The target was enoyl-CoA hydratase, an enzyme of a family best known from fatty acid breakdown. The site lay across its N-terminal strands, the neighboring loops and a helix toward the C-terminus, and the binder was a nanobody. All structures and binding outcomes described here were computed, and none were measured.

Target sequence: MPATTRTFHDRLQVVLEDHVAEVTLQRADRHNAMDSPMIDALLEAQTWLGEQVGVRAVVLCGDGESFCSGLDVAGIVSSPERVAWLLTSDGTSMNPAQRLALGWRNLSAPVVAALHGHVYGAGLQMALAADIRIIHPDANLALPEIEWGLMADMGITVTSAALRQDVIRDLMLTGRHMSGEEAVILGLASRLDDEPLLAASELAQAIARRSPRAVAAARRLLREAPELSESQRLAREAELQRNLLGGPEQREATRARLEGRPPRF

Starting nanobody: EVQLVESGGGLVQTGDSLRLSCAASGSTSGISWEAWFRQAPGKQRELVARVYSNGREVYADFAKVRFTISRDTAKQTVYLQMSSLRPEDTAVYYCAVRARFRRYWGQGTQVTVSS

Predicted starting complex, target first:
Amino acid sequence: MPATTRTFHDRLQVVLEDHVAEVTLQRADRHNAMDSPMIDALLEAQTWLGEQVGVRAVVLCGDGESFCSGLDVAGIVSSPERVAWLLTSDGTSMNPAQRLALGWRNLSAPVVAALHGHVYGAGLQMALAADIRIIHPDANLALPEIEWGLMADMGITVTSAALRQDVIRDLMLTGRHMSGEEAVILGLASRLDDEPLLAASELAQAIARRSPRAVAAARRLLREAPELSESQRLAREAELQRNLLGGPEQREATRARLEGRPPRF
Amino acid sequence: EVQLVESGGGLVQTGDSLRLSCAASGSTSGISWEAWFRQAPGKQRELVARVYSNGREVYADFAKVRFTISRDTAKQTVYLQMSSLRPEDTAVYYCAVRARFRRYWGQGTQVTVSS
């Protein structure tokens, strides 16, 4: 797979190499706050990544002191048409604000978020859409939308459904801040690491060495299961497993393991 | 704060080799990766090669055979050895480092390859 570098609106750089896409928010001087070009960059990068053959894992990270401090409210409120657009569904499933977070969840490849510094508002909502969150202990997380007379609305009811609801209510109703260490204790993040990007990159590379079909099947199963009855869940597990058994990737994984070598997919 | 100074660029002929150097100074603790990017006129800046702090190397497709990134940690210097240069390699080459979560860039060094 050829290595590719692409920049979107001077706000987002994607480096795709060895089946891993590293996505860097690059508005460092503003803590990667989402202004209009950043919003466009995030949505366009999601679409572009969905079109790339061979992406097996995505790393999401920020340049500078912070991951993402949320919407650039001052810049956004100066354009009422832009605000209206963010909240207008196209009649299919979700509005652009929801796509900013859920578009990462909807990629076929899993997303590992590397979190540090400020992780606020839209930044935290996007991070919660990742499959795995690796976080610096001193990161600072909040949902401060309530301080603006608003609420978290970027798919929060989807991304937080399996998290402790009292923790989510505390964040949403009070706007309180919590540390990266607290976030792991309370189940909002998966792992602590002093070097989140390096850890996330290593994990993404490990995922990219697995069978792409098996990874996609497992991820699809876990995404769909909450909306199914018990019997439907069991049927879906069996169906997805049947589609993997005896296939070329399943045979290669078994052969490589028996031969003591890395599999080739 | 990290300062990066590139050297080793210049005008060369097709088929020549060049070695670019990037000396880092300032607060260089916590490096995640060091890299070379290039930007030809009218094009976006693109990765040439990167080395992560764990030693893993990444190369753009055009660089995989002809270019080698290496580092000398004692001198805080990263190198790009370029061989079999082609006119398409003409660009400003930038050194970049991610240290303590922030990316730093050098001012760039011009490489011009004549036919």

Residues are numbered sequentially along each chain, without an antibody numbering scheme. In the starting model, the binder's CDR2 faced the target's acidic Glu17, Glu22 and Glu202, while CDR3 lay along the target's Gly62 to Gly64. The binder's framework residues Gln44, Leu47 and Asp61 met the target's Thr7, Thr5 and Pro2, respectively. Each design added one mutation to the working design, the best so far, and was compared with it.

Phe101Ala, in CDR3, probably impaired binding severely. The phenylalanine had rested against the target's His116, His136 and Pro196, with its backbone hydrogen-bonded to that of Gly64. The alanine design could not be placed reliably on the target, so its contacts were unknown. A methyl group may have been too small to support the loop here.

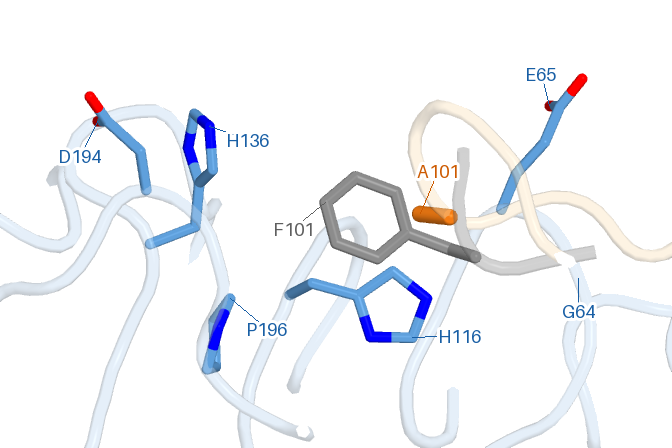
Phe101Ala near the target's Gly64, His116, His136 and Pro196, with the old side chain in gray, the new one in orange and target residues in blue. Throughout, dashed lines are the polar contacts of just the one model drawn; a bond that most other predictions lack is treated as absent in the text.

The Arg102Gln variant was predicted to lose much of its affinity. This CDR3 arginine had only grazed the target's Asp63, Gly64 and Glu65, and glutamine settled against Gly64. The binder gained contacts from Asp61 to Ala3 and from Arg98 to Asp63, but its Arg103 lost hydrogen bonds to Gln26 and, through its backbone, to Asp63. Removing a positive charge beside acidic residues may have unsettled the loop.

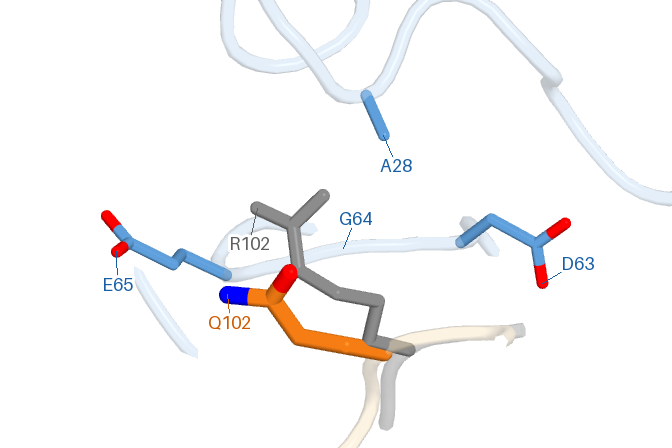
Arg102Gln beside the target's Asp63, Gly64 and Glu65.

The Ser53Met variant's computed affinity fell sharply. The serine, in CDR2, had made only glancing contact with the target's Leu198, and methionine left the complex without a dependable model. The larger side chain may have crowded the loop, though no contacts were available to show it.

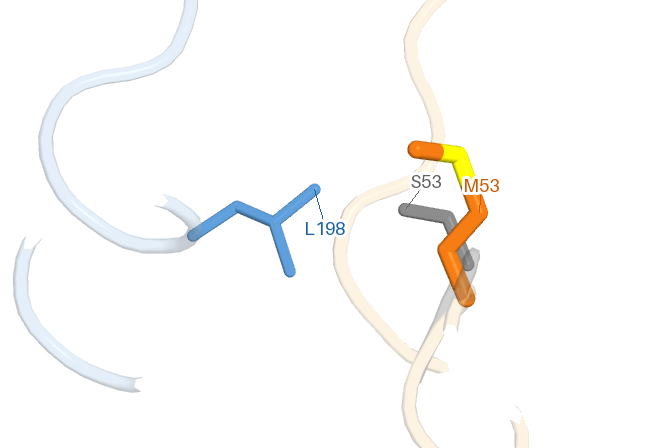
Ser53Met next to the target's Leu198.

Tyr59Leu probably made little difference to binding. The CDR2 tyrosine had brushed the target's Ala3 and Glu17, and leucine brushed only Glu17, so the ring seemed to contribute little. A new salt bridge from the binder's Lys64 to the target's Asp18 brought no clear benefit, and the starting nanobody remained the working design.

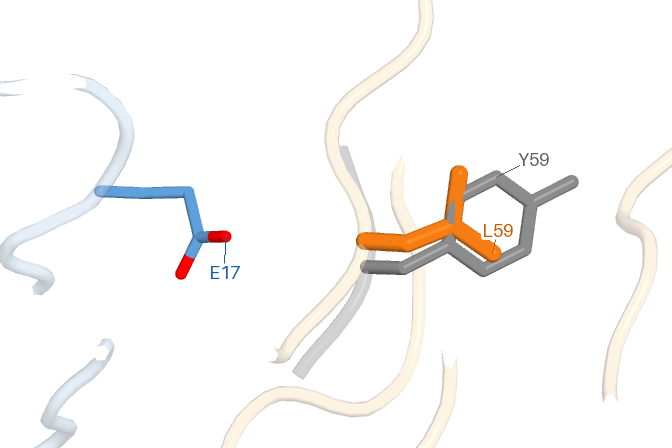
Tyr59Leu near the target's Glu17.

The Arg98His variant lost substantial affinity in the prediction. The CDR3 arginine had hydrogen-bonded to the backbone of the target's Gly62 and leaned on Leu197. Histidine kept only the Leu197 contact, perhaps being too short to span both. Elsewhere, the binder's Arg103 gained contact with Thr24, and its Tyr52 lost a hydrogen bond to Glu22.

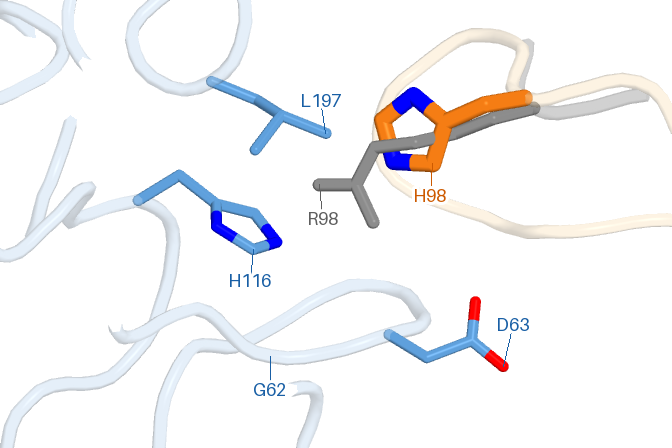
Arg98His among the target's Gly62, Asp63, His116 and Leu197.

The Arg98Trp variant's modelled affinity increased. Tryptophan gave up arginine's hydrogen bond to the target's Gly62 but lay against Thr24, Gly62, Asp63 and Leu197. Its broad ring apparently covered this patch well enough to outweigh that loss. The binder's Tyr52 again lost its bond to Glu22, so that change alone was unlikely to explain the histidine result. Arg98Trp was carried into the working design.

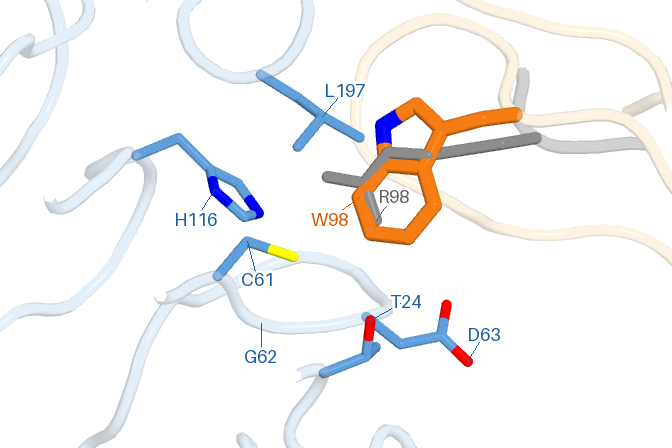
Arg98Trp with the target's Thr24, Gly62, Asp63 and Leu197.

Arg102Gln, now alongside Trp98, probably weakened binding greatly again. In this background the arginine had contacted the target's Gly64 and formed a salt bridge with Glu65, which neutral glutamine could not reproduce. No trustworthy bound arrangement emerged, but the repeated result suggested that positive charge suited this acidic loop.

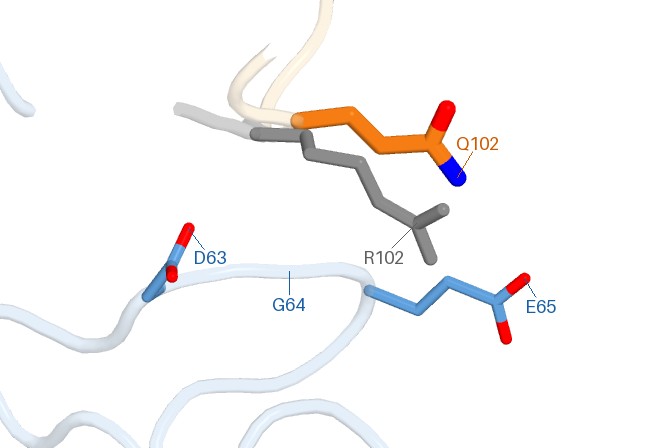
Arg102Gln in the Trp98 background, near the target's Asp63, Gly64 and Glu65.

The Arg103Gly variant was expected to lose a great deal of affinity. This CDR3 arginine had hydrogen-bonded to the target's Gln13 and Gln26 and formed a salt bridge with Asp63. Glycine retained only the backbone hydrogen bond to Asp63, and a new bond from the binder's Ser32 to Glu195 did not compensate. The missing polar network was the likely cause, possibly compounded by glycine's flexibility.

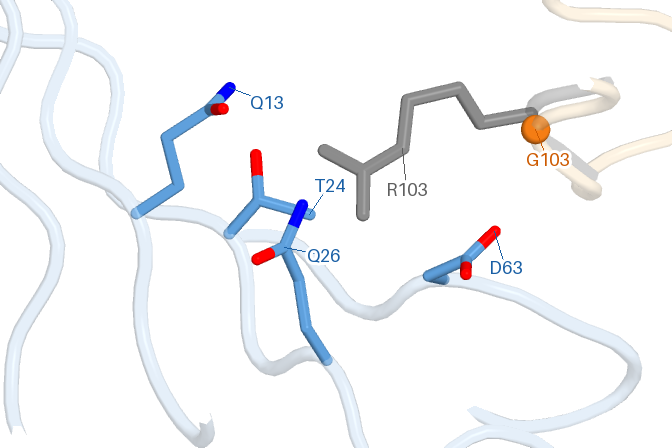
Arg103Gly with the target's Gln13, Thr24, Gln26 and Asp63.

The Arg100Lys variant's predicted affinity was essentially maintained. Neither side chain at this CDR3 position made lasting contact with the target. Both were positive, so the exchange left open whether charge mattered here. The working design kept arginine.

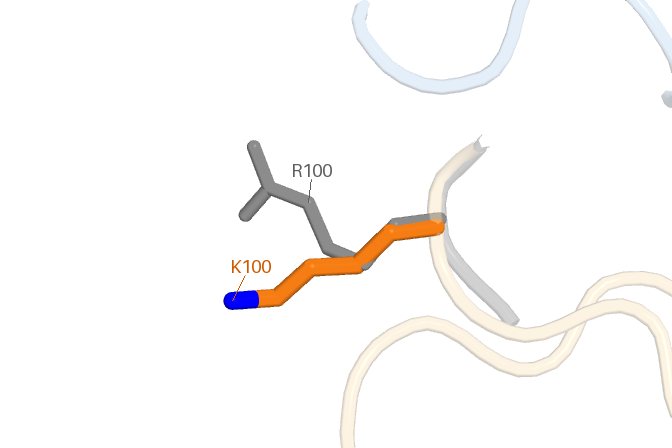
Arg100Lys, with no target residue close enough to be drawn.

Tyr52Leu, in CDR2, probably impaired binding markedly. In the working design, the tyrosine had lightly touched the target's Glu22, Leu198 and Ser201. Leucine instead skimmed Glu17 and Gln205, while the binder's Arg56 gained a hydrogen bond to Gln205. Such faint contacts did not readily explain so large an effect, although a flat ring may have filled the space better than a branched chain.

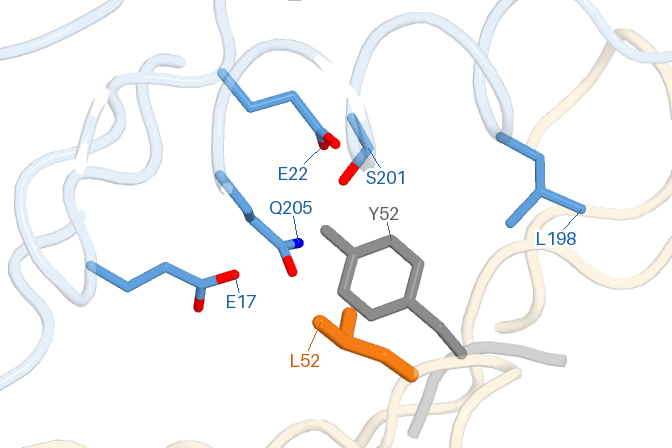
Tyr52Leu amid the target's Glu17, Glu22, Leu198, Ser201 and Gln205.

The Tyr59Asn variant roughly kept its computed affinity. Like leucine, asparagine lost tyrosine's slight contact with the target's Ala3 and stayed just within reach of Glu17. The binder's Tyr52 regained its hydrogen bond to Glu22 and Arg56 formed a salt bridge with Glu202, while Arg102 lost its bridge to Glu65. These shifts may have balanced out, and the mutation was not retained.

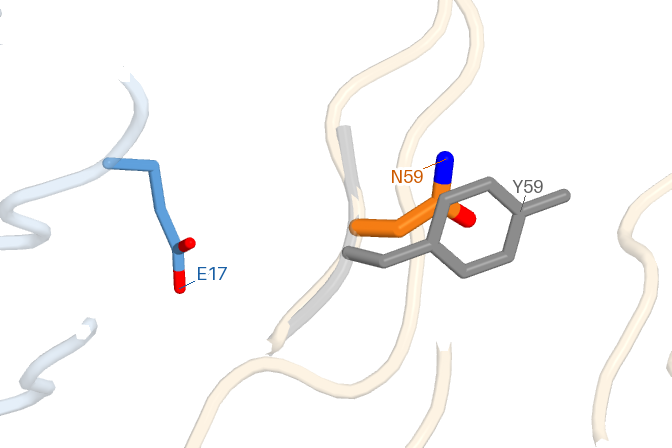
Tyr59Asn near the target's Glu17.

The Tyr59Val variant's affinity was also predicted to hold about level. Valine made no persistent contact with the target, giving up even the marginal ones with Ala3 and Glu17. With aromatic, aliphatic and polar residues faring alike, this position appeared peripheral, and tyrosine stayed.

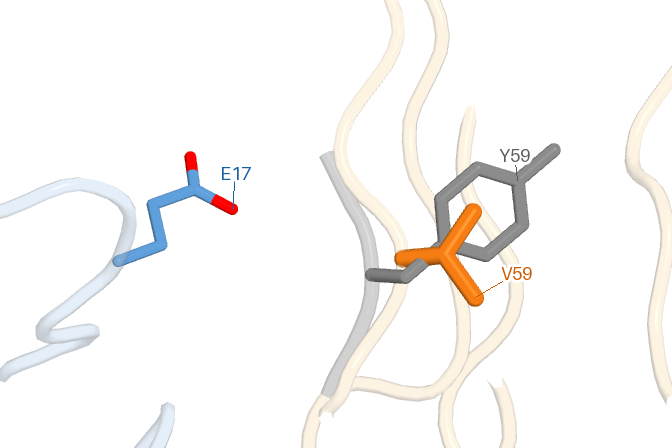
Tyr59Val shown with the target's Glu17.

Arg50Leu probably damaged binding badly. The CDR2 arginine had formed a salt bridge with Glu22 on a strand of the target, whereas leucine had no stable contact at all. Shorter and uncharged, it presumably left that carboxylate without its partner.

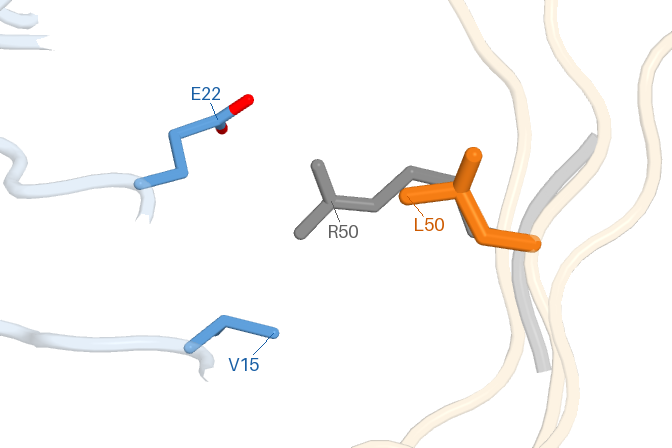
Arg50Leu near the target's Val15 and Glu22.

The Tyr52Trp variant gained affinity in the prediction. Where tyrosine had only skirted the target's Glu22, Leu198 and Ser201, tryptophan pressed against Leu197, Leu198 and Ser201 on the helix and hydrogen-bonded to Glu17. An indole offers both a wide nonpolar face and an NH donor, which leucine lacked and which plausibly suited a helix bordered by acidic residues. Although the binder's Leu47 lost contact with Val15 and its Arg102 lost the bridge to Glu65, Tyr52Trp joined Arg98Trp in the working design.

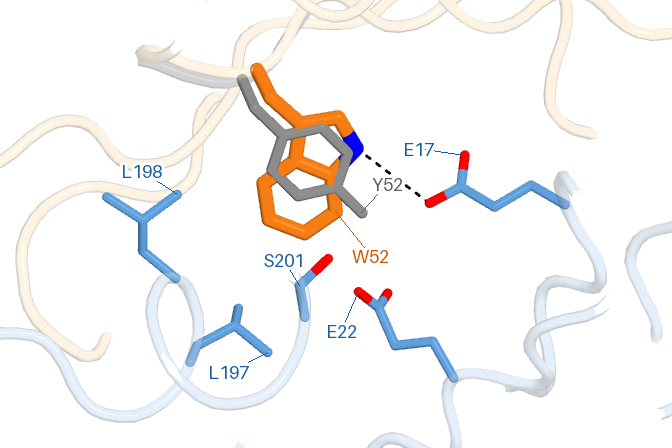
Tyr52Trp with the target's Glu17, Glu22, Leu197, Leu198 and Ser201.

The Trp98Val variant's modelled affinity dropped steeply. Valine kept none of tryptophan's contacts with the target's Thr24, Gly62, Asp63 and Leu197. The binder also lost the Trp52 hydrogen bond to Glu17 and an Arg56 salt bridge to Asp18, and new bridges from Arg56 to Glu202 and Arg102 to Glu65 did not make up the difference. Taken with histidine and arginine, this suggested that the position needed reach and breadth, beyond mere hydrophobicity.

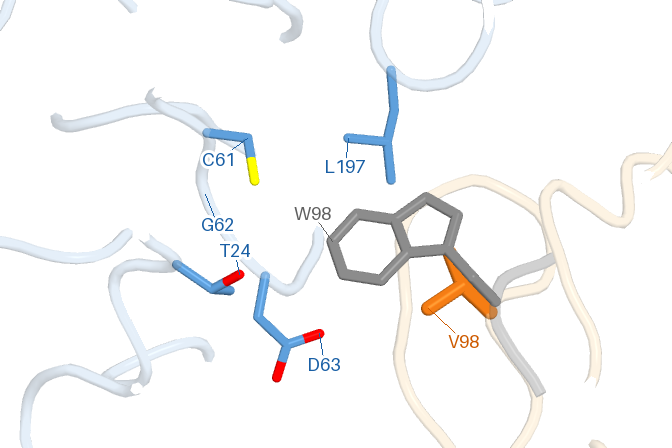
Trp98Val with the target's Thr24, Gly62, Asp63 and Leu197.

Phe101Thr probably left binding about unchanged. Threonine lost phenylalanine's contacts with the target's His136 and Pro196, but kept the His116 contact and the backbone bond to Gly64, and added a further hydrogen bond to the Gly64 backbone. That polar contact, unavailable to alanine's side chain, may have offset the lost ring. The working design kept phenylalanine.

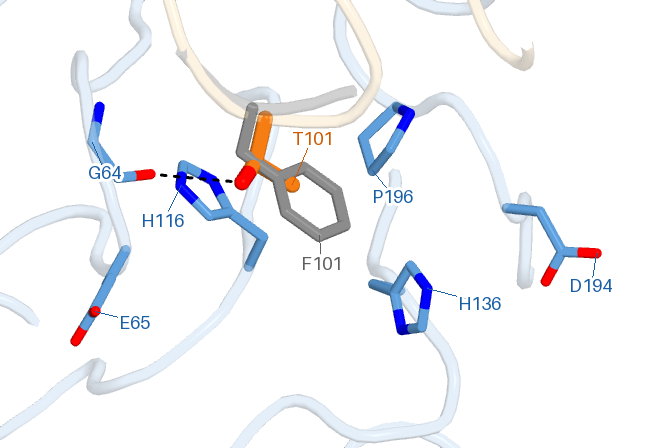
Phe101Thr near the target's Gly64, His116, His136 and Pro196.

The best design overall was Tyr52Trp/Arg98Trp. It was predicted to bind far better than the starting nanobody, and its interface was modelled with confidence.

Final nanobody: EVQLVESGGGLVQTGDSLRLSCAASGSTSGISWEAWFRQAPGKQRELVARVWSNGREVYADFAKVRFTISRDTAKQTVYLQMSSLRPEDTAVYYCAVWARFRRYWGQGTQVTVSS

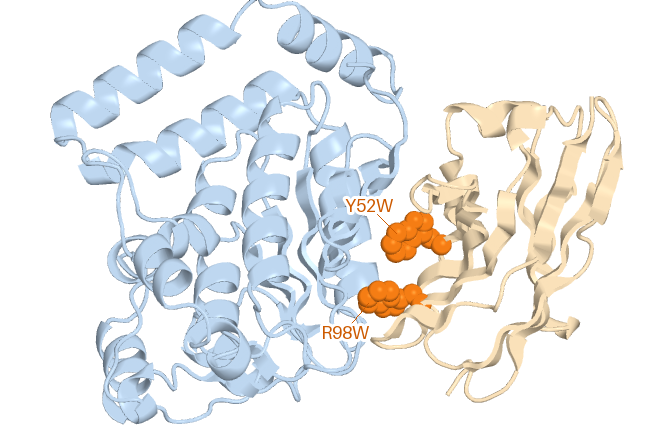
The final complex, with the target in pale blue, the binder in pale orange and the Tyr52Trp/Arg98Trp side chains as orange spheres.

For this target, the predictions favored large aromatic side chains at binder positions 52 and 98, both reaching the target's Leu197. Trp52 also covered Leu198 and Ser201 and bonded to Glu17, while Trp98 extended over Thr24, Gly62 and Asp63. Around them, the models favored arginine at position 50 for the target's Glu17 and Glu22, at 103 for Gln13, Gln26 and Asp63, and at 102 beside the acidic loop, even though its Glu65 salt bridge came and went. Position 101 was best served by a side chain that engaged the surface near Gly64 and His116, through either phenylalanine's ring or threonine's hydroxyl.

Position 59 tolerated varied chemistry and position 100 accepted lysine, with no predicted gain at either. The framework contacts and those of the binder's Asn54, Arg56 and Val58 were never tested by mutation. The predictions argued against leucine at 52, histidine or valine at 98, alanine at 101, methionine in place of the small Ser53, and the uncharged replacements tried for the arginines at 50, 102 and 103.